Student: The target is a bacterial MIP18 family-like domain-containing protein, with this sequence: MELKEKVAQALTQVIDPETSLDVMRMRLVTDLNVTDDGVVSLTFIPSSPVCPLGFQLAISIQEAIKRVEGVKDIKIDVKNFVYAEQVKMALEQNK

The starting binder is a nanobody: QVQLQESGGGLVQAGGSLRLSCAASGTTISGDAVGWYRQAPGKEREFVATIFPGGSTIYADSVKGRFTISRDNAKNTVYLQMNSLKPEDTAVYYCAVVRVLDPRRARTETYWGQGTQVTVSS

How does it sit?

Tutor: Numbering runs sequentially along each chain, without an antibody scheme. Every structure here is modelled, and every outcome reflects a prediction of interface quality rather than a measurement.

The binder's CDR3 covers a target loop, Asn80 to Tyr83. Its Ala33 in CDR1 and Phe52 in CDR2 also meet target Tyr83, while its Phe47, Phe52 and Ile58 gather around Phe55 on a target helix. Its framework rests against target Met89, Ala90 and Gln93, with a backbone hydrogen bond between Phe47 and Gln93.

Student: How does the first trial, F52Y/V98Y/A106F, fare?

Tutor: It comes out far behind the start in the prediction. All three positions meet the target's 80–83 loop beforehand, but the variant has no reliable placement. Added bulk may crowd the interface, though no single change can be blamed.

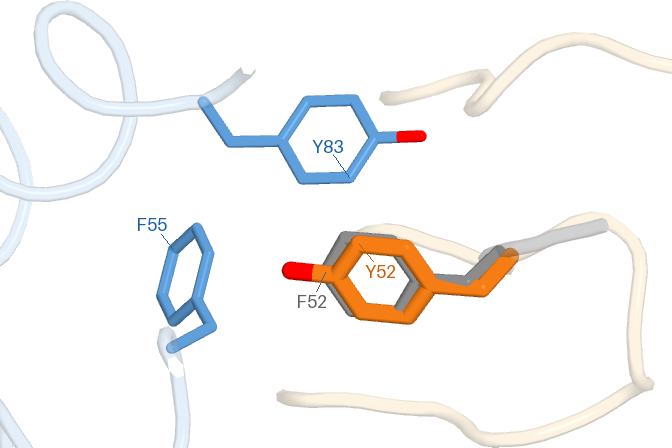
F52Y near target Phe55 and Tyr83, overlaid on the earlier pose, with the old side chain gray, the new one orange and target residues blue. Throughout, dashed lines are the polar contacts of just the one model drawn; the description keeps to bonds found in a majority of the models.

Student: What about F52S/I58M?

Tutor: That is computed to be unfavorable, and the binder sits differently. Small, polar Ser52 only grazes target Val82, where phenylalanine lay against Phe55 and Tyr83. Binder position 58 leaves target Phe55 and Gln56 for Pro49, Phe81 and Val82. The hydrophobic cluster around Phe55 seems to lose its hold.

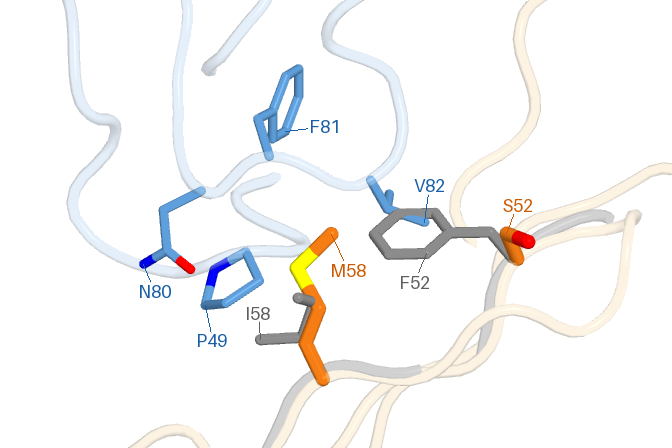
F52S/I58M with target Pro49, Asn80, Phe81 and Val82, the old binder overlaid on the new pose.

Student: And F52Y/V98I/V100A?

Tutor: The prediction puts it far behind, with no dependable pose. Binder Val98 originally meets target Tyr83 and Gln86, and Val100 meets Val82. Alanine offers less nonpolar surface, and tyrosine brings a hydroxyl into an aromatic patch. Either might cost something.

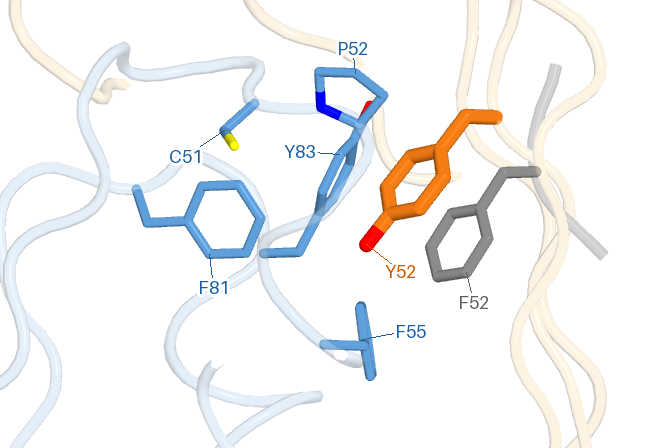
F52Y with target Cys51, Pro52, Phe55, Phe81 and Tyr83.

Student: Suppose the change is F52Y/T108Y.

Tutor: It is computed to be strongly unfavorable. A large ring replaces the binder's compact Thr108 beside target Val82, and no clear pose emerges. Tyr52 recurs in these setbacks, but always in company.

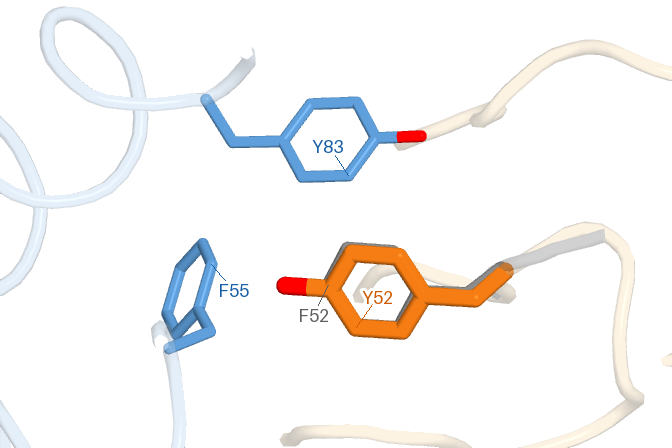
F52Y near target Phe55 and Tyr83, overlaid on the earlier pose.

Student: What does F52G/V98F do?

Tutor: It lands far behind in the prediction, in a different pose. Binder Gly52, lacking a side chain, keeps no stable contact. Phe98 still meets target Tyr83 but trades Gln86 for Val50, so this ring does not recreate the missing one's contact with Phe55.

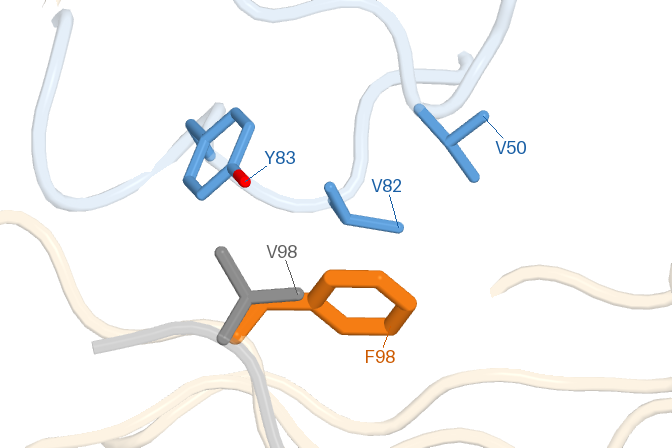
V98F with target Val50, Val82 and Tyr83, the old binder overlaid on the new pose.

Student: And A106F alone?

Tutor: It comes out ahead in the prediction and becomes the incumbent. Binder Phe106 keeps target Asn80 and Phe81, gives up Val82 and reaches Pro49, a suitable partner for an aromatic face. The binder's Phe52 also gains target Pro52, and its Val100 gains Tyr83, suggesting a snugger fit overall.

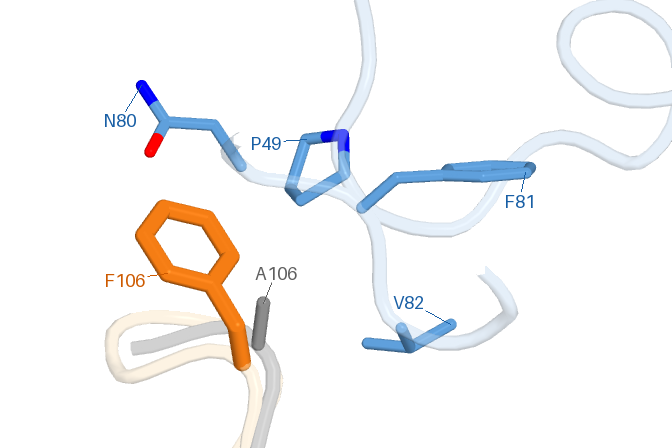
A106F with target Pro49, Asn80, Phe81 and Val82.

Student: With Phe106 kept, how does A33E/S56L/I58M do?

Tutor: It is computed to be very unfavorable, leaving no credible pose. Glu33 puts a charge where the binder's alanine met target Tyr83, which could be costly if buried. But the binder's Ser56, which skimmed target Pro52, and Ile58, against Phe55, change too.

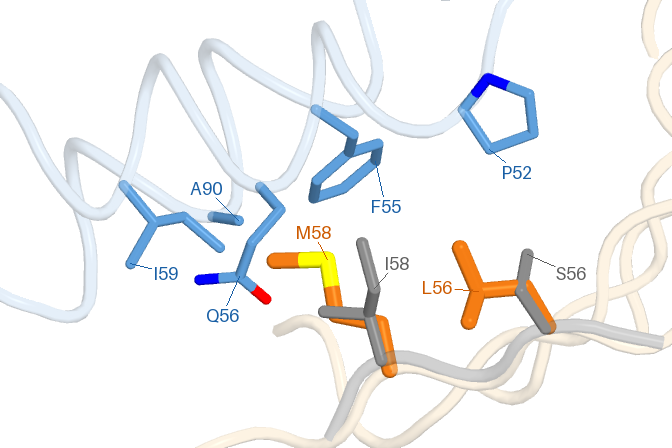
S56L/I58M near target Pro52, Phe55, Gln56, Ile59 and Ala90, overlaid on the earlier pose.

Student: What about F52Y/V98Y/V100W?

Tutor: This falls far behind the incumbent in the prediction. All three binder positions touch target Tyr83 beforehand, and all three grow. The model cannot place the variant with confidence, plausibly for lack of room around that ring.

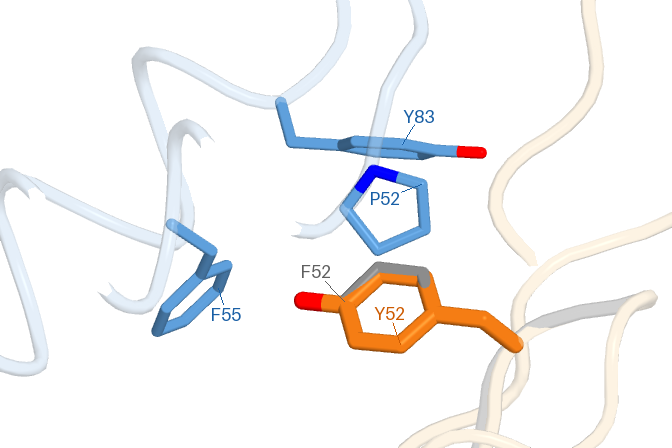
F52Y near target Pro52, Phe55 and Tyr83, overlaid on the earlier pose.

Student: And F52L/P103T?

Tutor: The pair is computed to be strongly unfavorable. Binder Thr103 meets target Val50 just as proline did. Leu52 keeps target Phe55 but loses Pro52 and Tyr83, and binder Phe47 loses its hydrogen bond to Gln93. Leucine covers less surface here, and removing proline may also loosen CDR3.

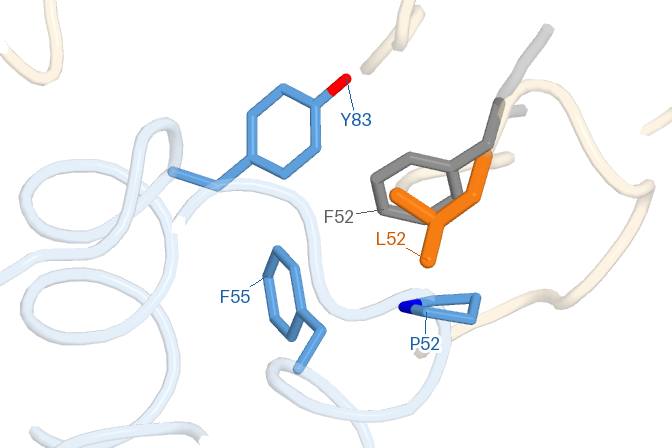
F52L with target Pro52, Phe55 and Tyr83.

Student: How does S56A/F106V/T110Y turn out?

Tutor: Far behind in the prediction, with its placement uncertain. The binder loses the ring that reached target Pro49, while its lightly touching Ser56 and Thr110, near target Pro52 and Gln86, shrink and grow respectively. Their effects cannot be separated.

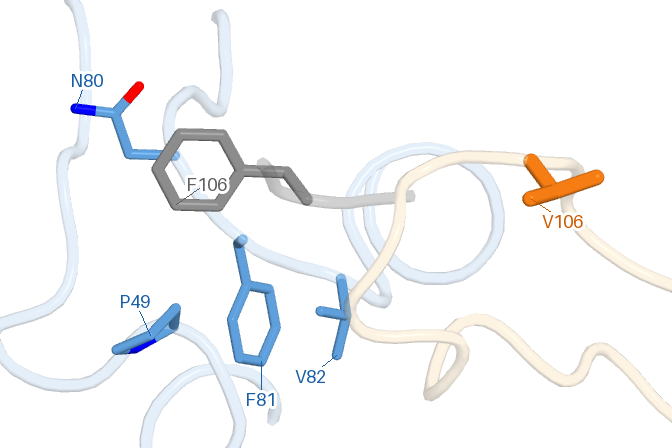
F106V near target Pro49, Asn80, Phe81 and Val82, overlaid on the earlier pose.

Student: What happens with V98I/T108S?

Tutor: It is computed to be favorable, and both changes join Phe106 in the incumbent. Binder Ile98 keeps target Tyr83 and Gln86 with one extra carbon. Ser108 stays against target Val82 and now hydrogen bonds to its backbone, while binder Thr110 gains a hydrogen bond to Gln86. Shedding a methyl may let the hydroxyl at 108 orient better, but the two changes share the credit.

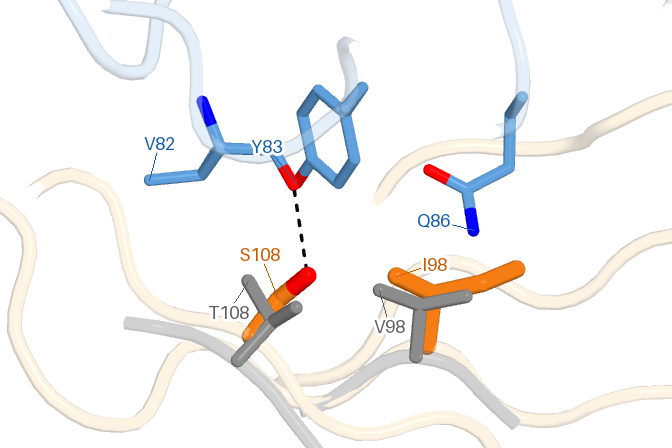
V98I/T108S with target Val82, Tyr83 and Gln86.

Student: From there, what does A33L/F52L give?

Tutor: A design far behind in the prediction. Binder Leu33 adds target Phe55 to its Tyr83 contact, but Leu52 leaves Pro52 and Phe55 and only brushes Tyr83. The binder's Phe47 loses target Phe55 and the Gln93 hydrogen bond, and its Ser108 no longer nestles against Val82.

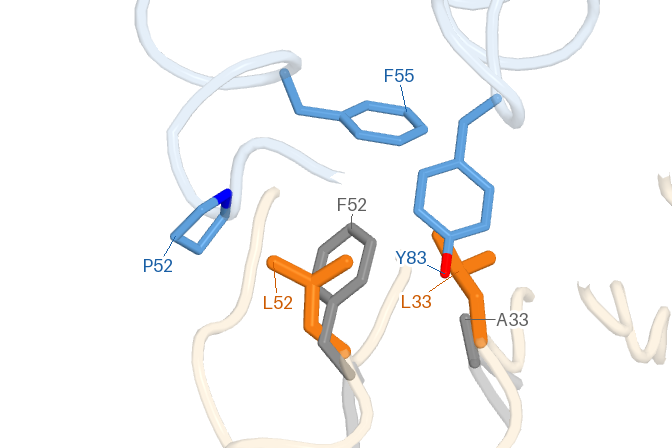
A33L/F52L with target Pro52, Phe55 and Tyr83.

Student: And I98L/S108Y/T110R?

Tutor: That is computed to be heavily unfavorable, and no trustworthy pose results. Much longer side chains replace the binder's two small hydrogen bonders to target Val82 and Gln86, while leucine shifts the branching beside Tyr83. This stretch may need compact partners.

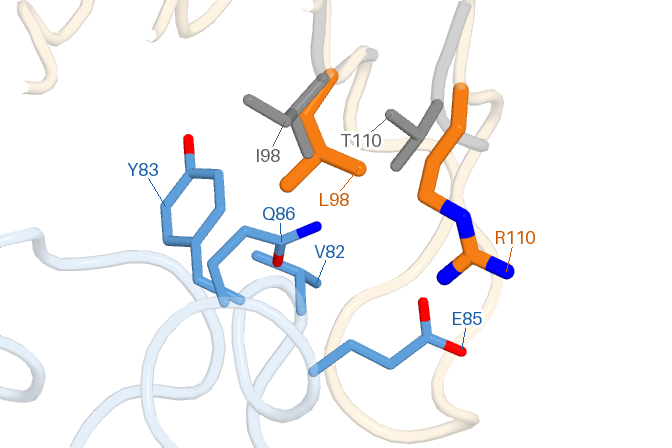
I98L/T110R near target Val82, Tyr83, Glu85 and Gln86, overlaid on the earlier pose.

Student: What about F52L by itself?

Tutor: It comes out far behind in the prediction. Binder Leu52 holds target Phe55 and Tyr83 but not Pro52. The binder's Phe47 again loses Phe55 and the Gln93 hydrogen bond, and its Ile58 loses Gln56, although its Asp61 gains Asn94. In this background, removing the ring appears to shift the whole face.

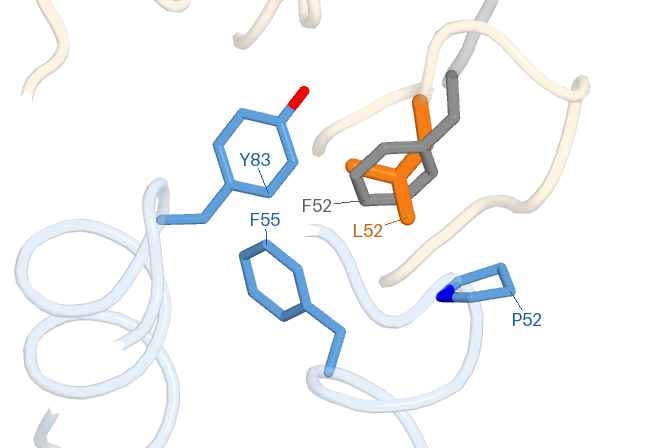
F52L with target Pro52, Phe55 and Tyr83.

Student: How does I98E/F106R/R107V fare?

Tutor: It is computed to be very unfavorable, without a settled pose. Charges replace the binder's hydrophobic side chains beside target Tyr83 and Pro49, and shedding their water would probably be costly. Binder Arg107 only skimmed target Val82, so its part is unclear.

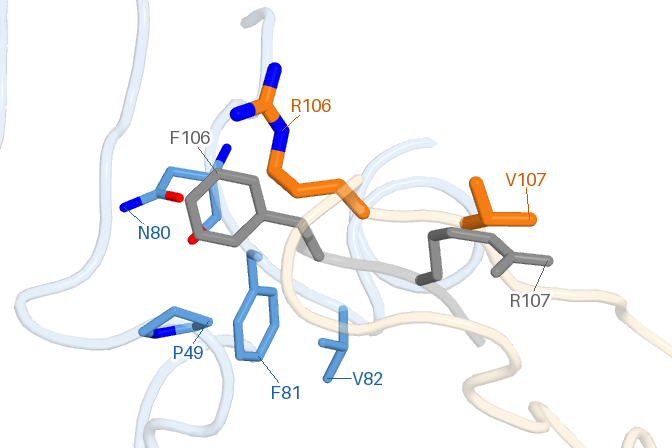
F106R/R107V with target Pro49, Asn80, Phe81 and Val82.

Student: And A33L/F52L/F106A?

Tutor: This comes out ahead in the prediction and becomes the incumbent, retaining Ile98 and Ser108. Binder Leu33 spans target Phe55 and Tyr83, Leu52 keeps only Phe55, and Thr50 joins them there. Ala106 trades target Pro49 for Phe81 and keeps Asn80. Binder Phe47 again loses Phe55 and its hydrogen bond, but now lies against target Met89 and Gln93.

Only position 106 separates this from the A33L/F52L trial, so alanine makes the difference in this background. Perhaps it lets the two leucines seat differently, though the contacts do not fully explain the reversal.

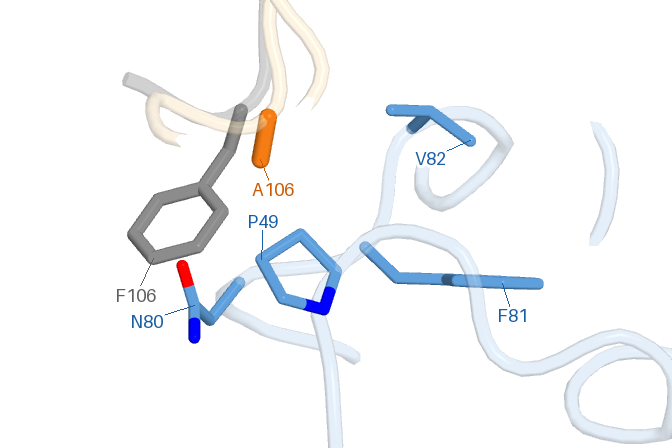
F106A with target Pro49, Asn80, Phe81 and Val82.

Student: What does S56G/I98G/P103Y do to that design?

Tutor: It drops far behind in the prediction, with no convincing pose. Gly98 removes the binder side chain against target Tyr83 and Gln86. Binder Ser56 and Pro103 make only glancing contacts beforehand, but adding glycines and removing proline could slacken both loops.

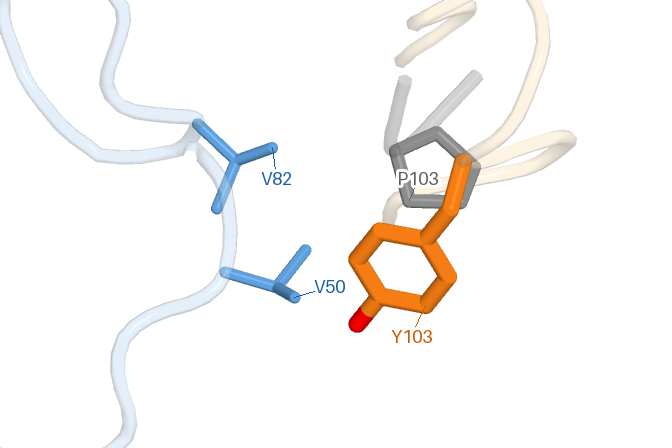
P103Y near target Val50 and Val82, overlaid on the earlier pose.

Student: And R107K/S108Y?

Tutor: It is computed to be strongly unfavorable, and the pose is again uncertain. Lysine keeps the charge at a binder position that hardly meets the target. Tyr108 is the likelier cause, since it replaces the serine bonded to target Val82's backbone, though it never appears alone.

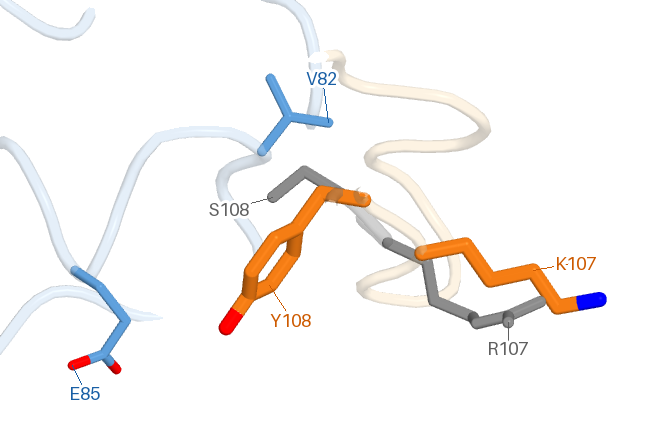
R107K/S108Y near target Val82 and Glu85, overlaid on the earlier pose.

Student: Which design is best overall?

Tutor: The one carrying A33L/F52L/V98I/T108S, with position 106 back at alanine. It is far ahead of the start in the prediction, with a confidently modelled interface: QVQLQESGGGLVQAGGSLRLSCAASGTTISGDLVGWYRQAPGKEREFVATILPGGSTIYADSVKGRFTISRDNAKNTVYLQMNSLKPEDTAVYYCAVIRVLDPRRARSETYWGQGTQVTVSS

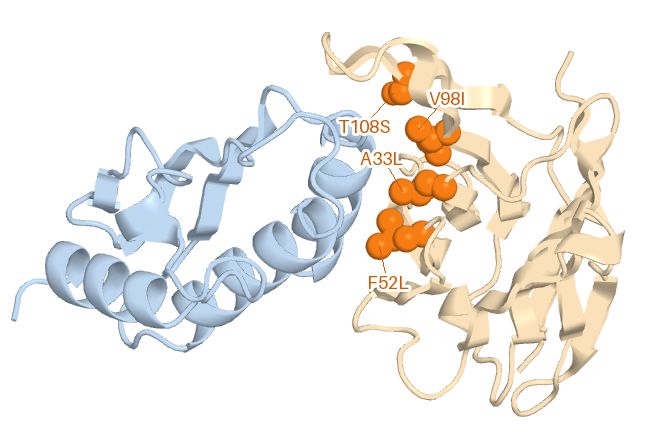
The final complex, with the target pale blue, the binder pale orange and side chains differing from the start as orange spheres.

Student: So what does this target want?

Tutor: The predictions favor hydrophobic cover for target Phe55 and Tyr83. Binder Leu33 bridges both, Thr50, Leu52 and Ile58 surround Phe55, and Ile98 and Val100 meet Tyr83. A small hydroxyl at binder position 108 suits the backbone of target Val82.

The framework supports this core. Binder Tyr37 and Phe47 cover target Met89, Glu46 hydrogen bonds to Gln93, and Tyr59 and Asp61 form backbone hydrogen bonds with Asn94. Asp61 also makes a salt bridge with target Lys66, despite the like-charged Glu63 nearby.

Binder positions 33, 52 and 106 are best chosen together: Phe106 is favored alongside Ala33 and Phe52, but Ala106 alongside the two leucines. The predictions discourage tyrosine, serine or glycine at 52, aromatics or glycine at 98, tyrosine at 108, and charges at 33, 98 or 106, although all those warnings come from combined changes.